Side-chain changes in a nanobody against a LysR family regulator

The target was a LysR family transcriptional regulator from Bacillota, possibly a single domain of it: MKAGYSLWIKSDDGTKVFGQGPYRLLVLVDKLGSLNKAASEMGMAYSKALNILKNAERELKIELLEREIGGVKGGGSKLTQEAKDLMEKYERFRNDAAEEIERIYEKYFA

The starting binder was this nanobody: QVKLQESGGGLVQPGGSLRLSCASSVPDFLLYTFGWYRQAPGKQRELVAGIGPIGRTNYADSVKGRFTISRDDAKNTVFLQMNSLTTEDTAVYYCNARDFDASRGEGYWGQGTQVTVSS

In silico complex, binder last:
């Protein structure tokens, strides 16, 4: 048996800021070069995908997508370095948390 | 039907090199974390190397500096380059694919490929 849980980053008022959804969007933007294609791949509207990322930007006080001249259709989206750093930190956070939760689980239930 | 197919195993002399491949048909390959695990006779299966969707890697201490995991997103394939092999590396090597929310050891598994290091 193993521990089960969900993990995301929340603001002080409890609003979800970053987690699996925003992470997956950023992976797909990096791979597909387009927020519109990334949103389509996830089965969500472009406006919803944009709002998810804008909320994360606002709460984390960083830019996640580079601004591109003339690119308003989502066809030329590129991740900022800050987005790549955030994704790497989140991967490390998730993995380290998983290891510690399993170690704690084994302490009490093994 | 999701399949992971390992290849590239075989017999190699100590100090030699081998490259394992894992062809994957998981849906949304780009979003998956892949890992190579190994199991020697009479031992538990252990994580050898992992690689996330954006290319972040991790390694067991016993293989650091000798093994390199990589992924080719265009070919839906994951690789394990194994250098400076020793008899202690003899095992069946398994490819694993897991979603972001899955714990280690969950997700899809291949059938394994035998690596034998012997003089």
């Amino acid at each position: 048996m193993k521990a089960g849980y969900s993990l995301w980053i929340k603001s002080d008022d409890g609003t979800k800021v970053f987690g699996q959804g925003p992470y997956r969007l950023l992976v797909l933007v990096d791979k597909l070069g387009s927020l519109n294609k990334a949103a389509s791949e996830m089965g969500m509207a472009y406006s919803k995908a944009l709002n998810i990322l804008k909320n994360a930007e606002r709460e984390l006080k960083i830019e996640l997508l580079e601004r591109e001249i003339g690119g308003v259709k989502g066809g030329g989206s590129k991740l900022t370095q800050e987005a790549k750093d955030l994704m790497e930190k989140y991967e490390r956070f998730r993995n380290d948390a998983a290891e510690e939760i399993e170690r704690i689980y084994e302490k009490y239930f093994a | 039907q999701v399949k992971l197919q390992e290849s590239g195993g075989g017999l190699v002399q100590p100090g030699g090199s081998l490259r394992l491949s894992c062809a994957s048909s998981v849906p949304d390959f780009l979003l998956y974390t892949f890992g190579w695990y190994r199991q020697a006779p009479g031992k538990q299966r252990e994580l050898v190397a992992g690689i996330g969707p954006i290319g972040r890697t991790n390694y067991a201490d016993s293989v650091k500096g000798r093994f390199t995991i990589s992924r080719d997103d265009a070919k839906n394939t994951v690789f394990l380059q194994m250098n400076s092999l020793t008899t202690e590396d003899t095992a069946v090597y398994y490819c694993n694919a897991r979603d972001f929310d899955a714990s280690r050891g969950e997700g899809y598994w291949g059938q394994g490929t035998q690596v034998t290091v012997s003089s």

Residues are numbered sequentially along each chain, without an antibody numbering scheme. All structures and effects on binding were computed, and none was measured. Each candidate was built on the best design so far, called the baseline, and compared with it.

The site was mainly helical. Binder Leu30, Leu31 and Pro53 covered the target's Arg24 to Lys31 stretch, while Ile54 and Arg56 in CDR2 met its Met87 to Arg92 stretch. In CDR3, Phe100 lay against target Gln20, Tyr23, Tyr90 and Arg94. Framework Asp73 formed a salt bridge with target Lys31.

The first candidate combined D28N, R98H and D99N, which likely disfavored complex formation. In the binder, CDR1 Asp28 had sat near the like charge of target Glu41, Arg98 had grazed target Asn95, and Asp99 had formed a salt bridge with target Arg24. Losing that bridge may have outweighed any relief from repulsion. The candidate had no reliable pose, so its new contacts were unknown.

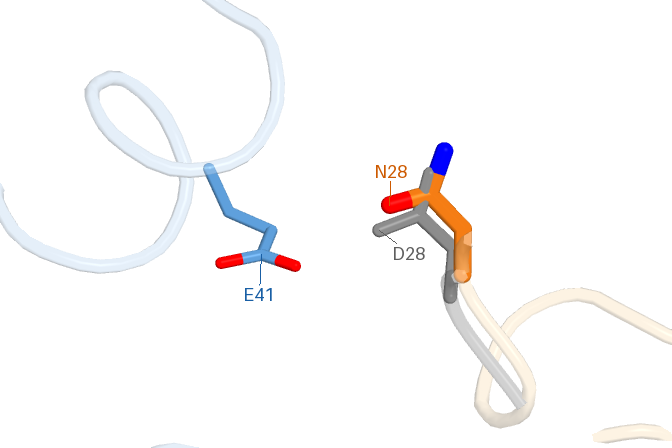
D28N is shown near target Glu41, with the old side chain gray, the new one orange and target residues blue. Only one of the repeated predictions is pictured each time, with dashes for its possible hydrogen bonds; the text counts only contacts that most of the models share.

Once R98F was made, the predicted interaction was severely undermined. Binder Arg98, in CDR3, had only brushed target Asn95, yet with phenylalanine there the complex could not be modelled confidently. So faint a contact did not explain the loss.

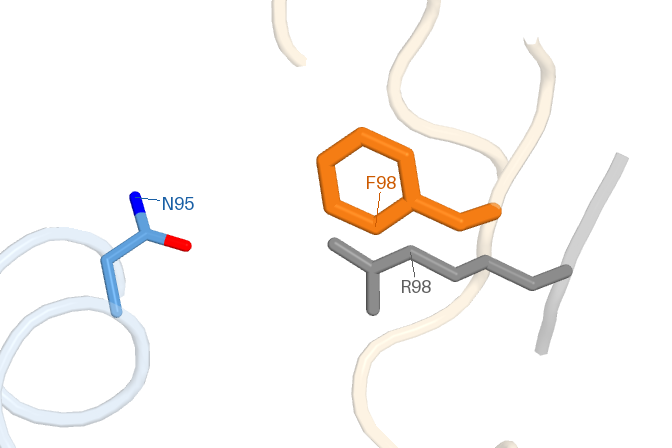
R98F is shown beside target Asn95.

For L31E, R104L and G105D, predicted affinity fell far below the baseline, with no dependable pose. Binder Leu31 had packed against target Arg24, Val27 and Leu28, a largely nonpolar patch that would probably suit glutamate poorly. In CDR3, Arg104 also gave up a salt bridge to target Glu99, while Gly105 had had no lasting contact.

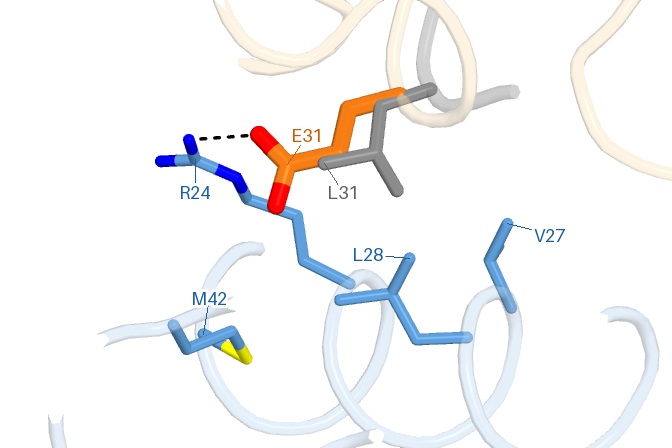
L31E is shown with target Arg24, Val27, Leu28 and Met42.

P53R likely weighed heavily against complex formation. Binder Pro53 had rested on target Val27 and made a backbone hydrogen bond to target Lys31. Arginine gave no trustworthy placement, perhaps because it loosened CDR2 and brought a long, positive side chain toward that lysine.

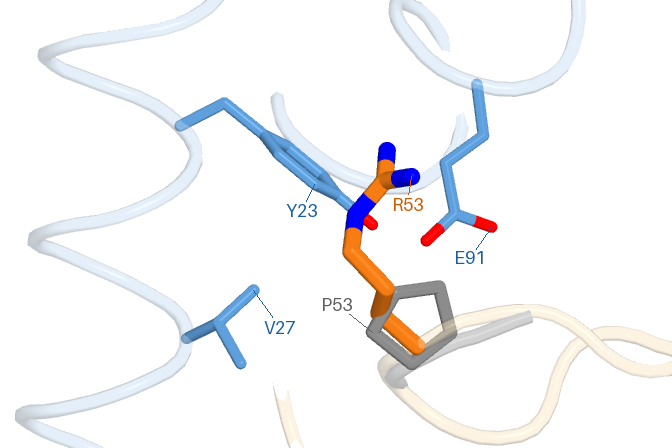
P53R is laid onto the earlier pose near target Tyr23, Val27 and Glu91.

With D99K, F100Y and D101L in CDR3, the modelled interaction was greatly weakened and the pose became uncertain. Lysine put a positive charge where binder Asp99 had paired with target Arg24. Tyrosine added a hydroxyl to the closely packed Phe100 ring, and leucine could not keep Asp101's side-chain hydrogen bond to target Gln20. Any of these could have contributed.

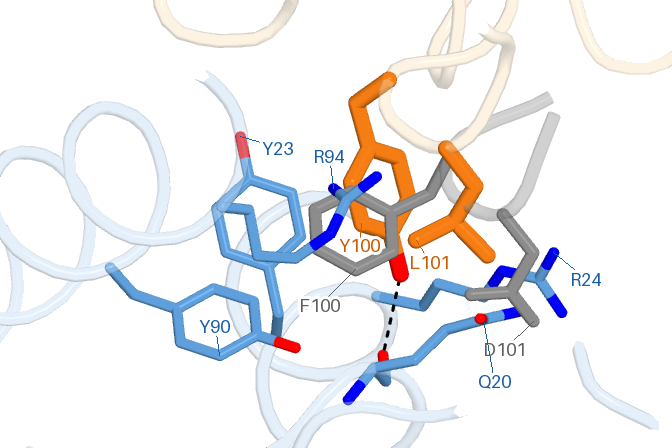
F100Y and D101L are shown among target Gln20, Tyr23, Arg24, Tyr90 and Arg94.

Predicted affinity for L30I with D101Y declined steeply, and no convincing complex emerged. Binder Leu30 had packed on target Leu28 and Lys31, where isoleucine would branch closer to the backbone. Tyrosine placed a large ring where binder Asp101 had bonded to target Gln20. Their effects could not be separated.

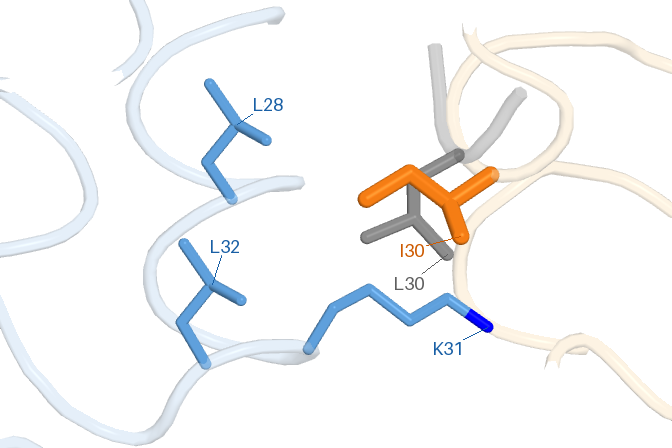
L30I is shown with target Leu28, Lys31 and Leu32.

L30D likely favored complex formation, and it became the baseline. Binder Asp30 only skimmed target Lys31, giving up leucine's packing, and the nanobody shifted. Binder Thr33 gained a hydrogen bond to target Arg94, and framework Tyr37 and Gln44 reached target Glu99 and Arg103. Binder Leu31 lost its packing on target Arg24 and Val27, while Asp28 escaped target Glu41. The gain seemed to belong to the new pose more than to the aspartate's own contact.

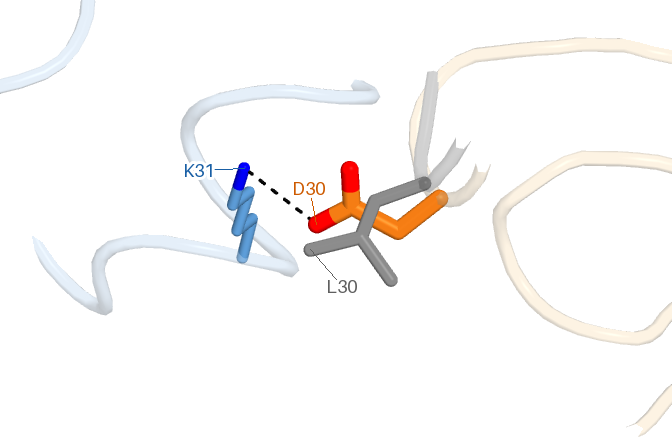
L30D is shown at target Lys31, with the earlier binder laid onto the candidate's pose.

After F100N, the predicted interaction was about the same, and the baseline was kept. Asparagine packed on target Tyr23 and Arg24 as binder Phe100 had, though a backbone hydrogen bond to target Gln20 disappeared, as did binder Arg56's packing on target Asp85. This pose apparently did not need the ring.

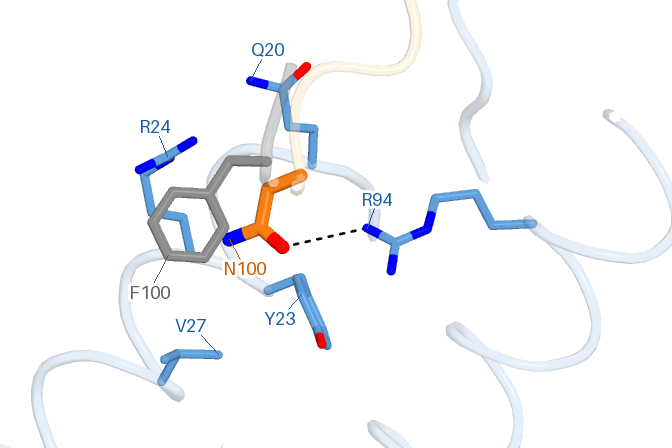
F100N is shown with target Gln20, Tyr23, Arg24, Val27 and Arg94.

For T33E, G52A and S103R, computed affinity dropped sharply and no pose was credible. Binder Thr33, in CDR1, had hydrogen-bonded to target Tyr23 and Arg94, an arrangement the longer glutamate may have spoiled. Gly52 in CDR2 and Ser103 in CDR3 had only grazed target Glu91 and Tyr5, respectively.

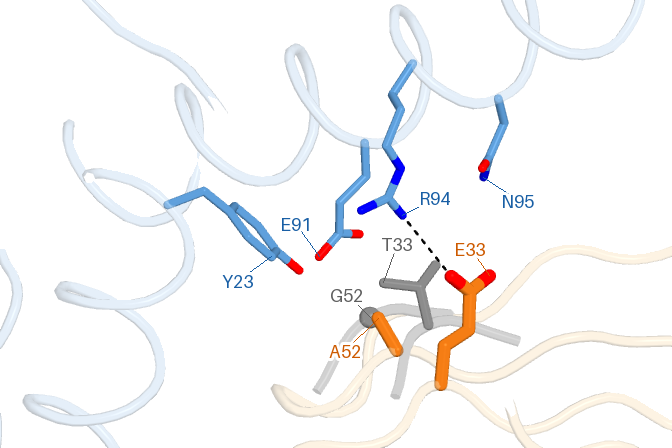
T33E and G52A are shown near target Tyr23, Glu91, Arg94 and Asn95.

G52H likely disfavored complex formation by a wide margin. It replaced the binder glycine beside target Glu91 with a ring and left the placement unresolved. Histidine may have crowded the interface or strained CDR2.

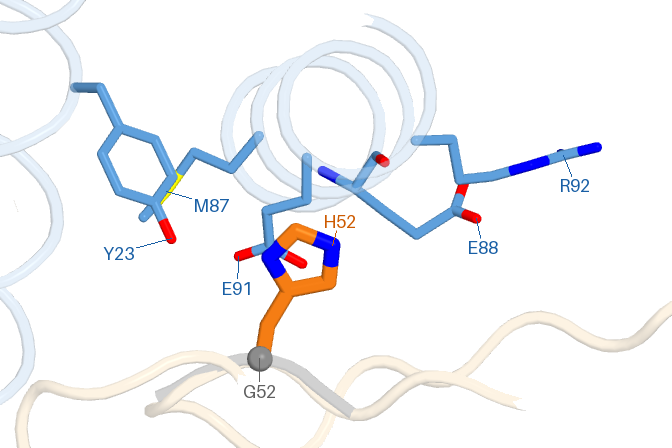
G52H is laid onto the earlier pose near target Tyr23, Glu88 and Glu91.

Once G52K and D99V were made, the predicted interaction was badly undermined. Lysine might have paired with target Glu91, but no reliable complex showed this. Binder Asp99 had made a backbone hydrogen bond to target Arg94, which valine could have disturbed by reshaping CDR3.

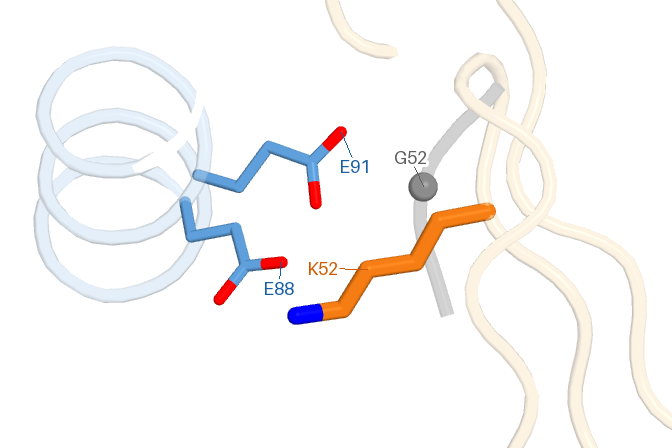
G52K is shown beside target Glu88 and Glu91.

The affinity expected for D30Y, S103I and E106L was far below the baseline, with no settled pose. Binder Asp30 and Ser103 had been marginal contacts, but Glu106 in CDR3 had formed a salt bridge with target Lys2. Leucine removed that attraction, along with a possible repulsion from target Glu102.

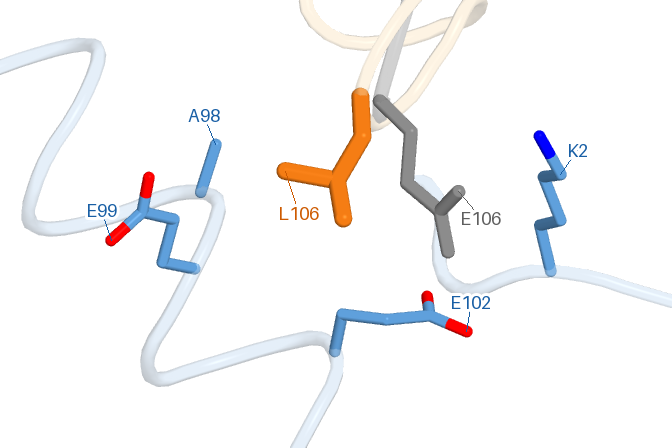
E106L is shown with target Lys2, Ala98, Glu99 and Glu102.

I54M, T57I and E106D together likely hindered complex formation severely, leaving the pose in doubt. Binder Ile54 had packed on target Asp30, Lys84 and Met87, and Thr57 had brushed target Glu88. The more flexible methionine may have fitted less well, or the shorter Asp106 may have fallen short of target Lys2.

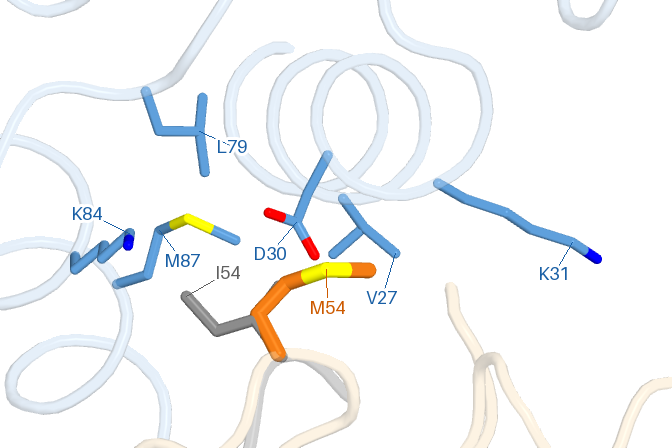
I54M is laid onto the earlier pose near target Asp30, Lys84 and Met87.

With G52T and R56N, the modelled interaction was much weaker and could not be placed with confidence. Binder Arg56 had lain along target Lys84, Asp85 and Glu88, forming a salt bridge with Asp85. Asparagine lacked both its reach and its charge, while threonine added a branched side chain near target Glu91.

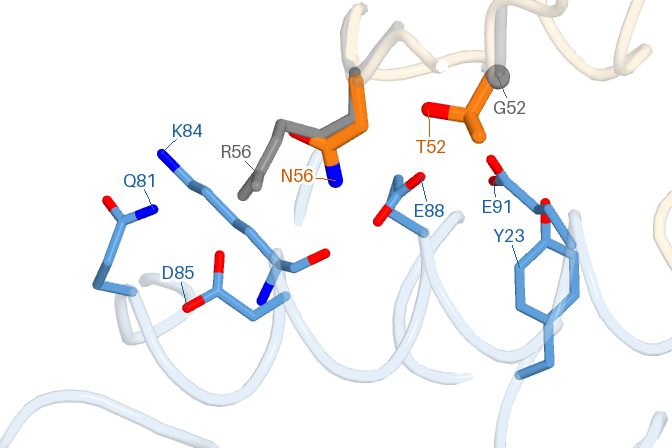
R56N and G52T are laid onto the earlier pose near target Lys84, Asp85, Glu88 and Glu91.

For L31I, G52V and D99N, predicted affinity showed a large decline, again without a dependable pose. Binder Leu31 had only skimmed target Val27, Leu28 and Lys31, and Asp99 had bonded to target Arg94 through its backbone. Valine may have fitted poorly at position 52, but the contacts identified no cause.

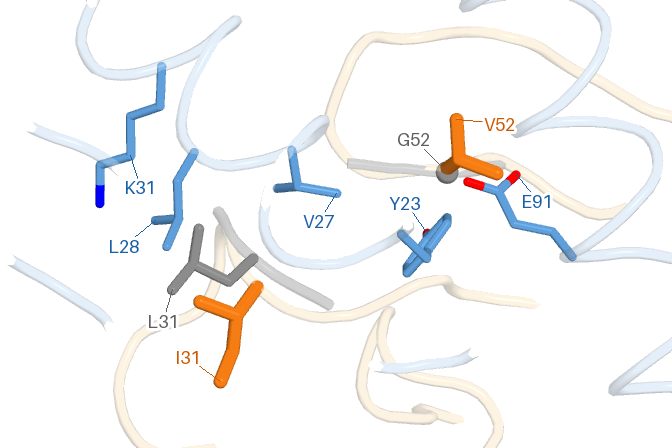
L31I and G52V are shown with target Val27, Leu28, Lys31 and Glu91.

D101F and G105F likely favored complex formation, and both were carried forward. Binder Asp101 had only grazed target Gln20, whereas Phe101 packed on target Arg24, Val27 and Leu28, with backbone hydrogen bonds to Gln20 and Arg24. Binder Phe105 rested on target Tyr5, where glycine had only brushed Ala3. Binder Phe100 moved from target Arg24 toward Glu91, and Thr33 lost its bond to target Arg94. Burying more nonpolar surface plausibly helped, though neither ring was tested alone.

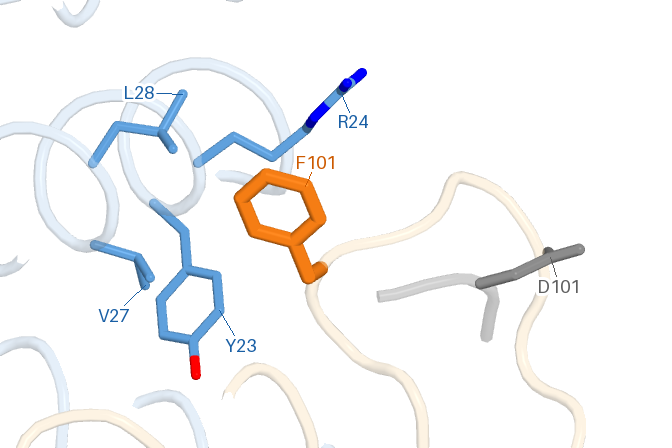
D101F is shown with target Tyr23, Arg24, Val27 and Leu28, with the earlier binder laid onto the candidate's pose.

Once N58D, F100W and A102S were made, the predicted interaction was greatly undermined and no firm pose remained. Binder Phe100 had sat among target Tyr23, Glu91, Arg94 and Asn95, a space tryptophan may have overfilled. Binder Asn58, in CDR2, had packed on target Arg92, and Ala102 had scarcely met target Gln20.

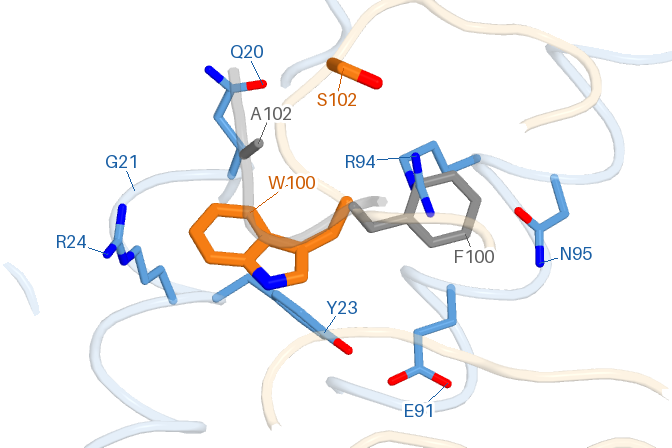
F100W and A102S are shown near target Gln20, Tyr23, Glu91, Arg94 and Asn95.

For D30L, G52S and R104K, predicted affinity improved, giving a new baseline. Restored binder Leu30 packed on target Leu28, Lys31 and Leu32, where aspartate had offered a backbone hydrogen bond to Lys31. Binder Ser52 hydrogen-bonded to target Glu91, which glycine had only grazed. Lys104 made no lasting contact, and its predecessor had merely brushed target Arg94. The pose shifted, returning binder Leu31 to target Arg24 and Val27 and Asp28 to the vicinity of target Glu41, while framework contacts with target Glu99 were lost. Leucine's value may therefore have depended on its neighbors, although no change here was isolated.

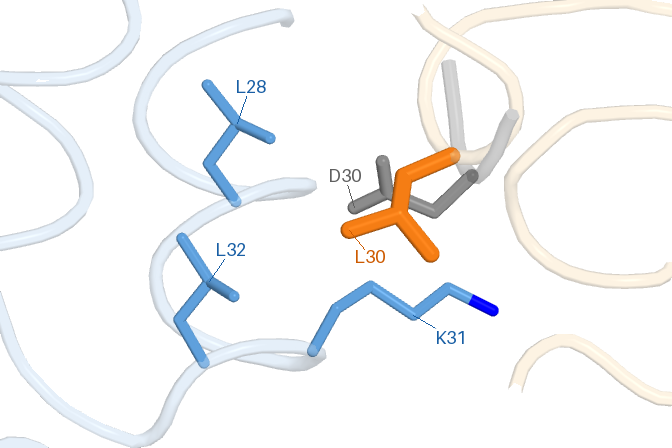
D30L is shown with target Leu28, Lys31 and Leu32, with the earlier binder laid onto the candidate's pose.

S103P likely left complex formation about as it was, and it was not kept. Binder Ser103 had packed on target Lys2. Proline lost that contact and binder Glu106 stopped packing there too, suggesting that this peripheral packing mattered little.

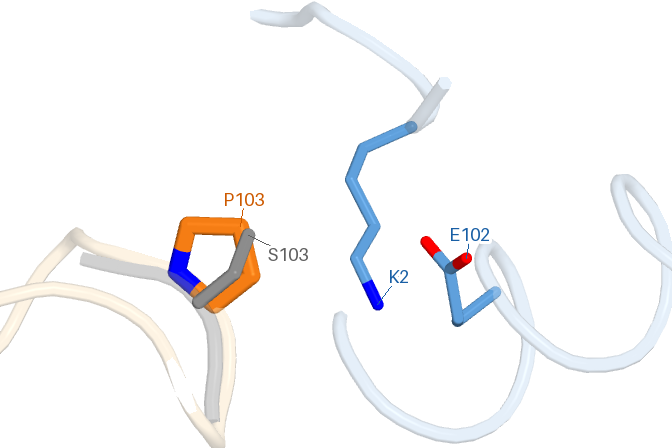
S103P is shown near target Lys2 and Glu102.

The best design carried G52S, D101F, R104K and G105F, with position 30 back at leucine. It had a confidently modelled interface and was predicted to bind far better than the start: QVKLQESGGGLVQPGGSLRLSCASSVPDFLLYTFGWYRQAPGKQRELVAGISPIGRTNYADSVKGRFTISRDDAKNTVFLQMNSLTTEDTAVYYCNARDFFASKFEGYWGQGTQVTVSS

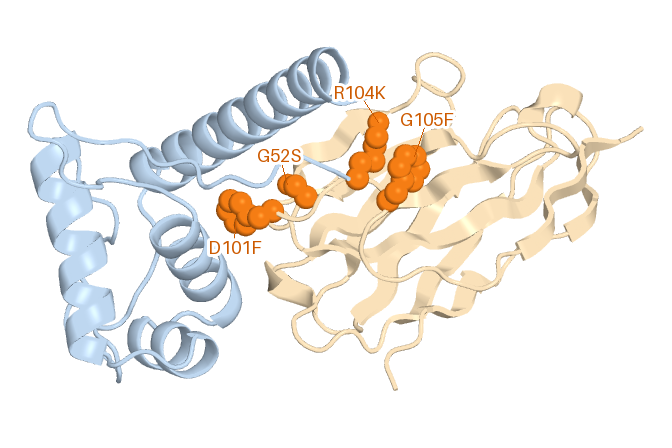
The final complex is shown with the target pale blue, the binder pale orange and side chains differing from the start as orange spheres.

Against this target, the predictions favored nonpolar cover for the helix bearing Arg24, Val27 and Leu28, supplied by binder Leu30, Leu31 and Pro53. They favored binder Phe100 and Phe101 around target Tyr23 and Arg94, and Ile54 against target Met87. Target Glu91 was met by a small hydrogen-bond donor, binder Ser52, and a positive partner, Arg56. Acidic binder residues Asp73, Asp99 and Glu106 paired with target Lys31, Arg24 and Lys2, respectively. Binder Lys104 and Phe105 had no lasting contacts in the final pose, so their contribution remained unclear.

The clearest substitutions to avoid in the binder were histidine at 52, arginine at 53 and phenylalanine at 98, each strongly disfavored on its own. Removing the charge at 56 or 99, or enlarging the ring at 100, was also disfavored, but only in combination with other changes. Because the pose could shift, each preference was best judged together with the surrounding loops.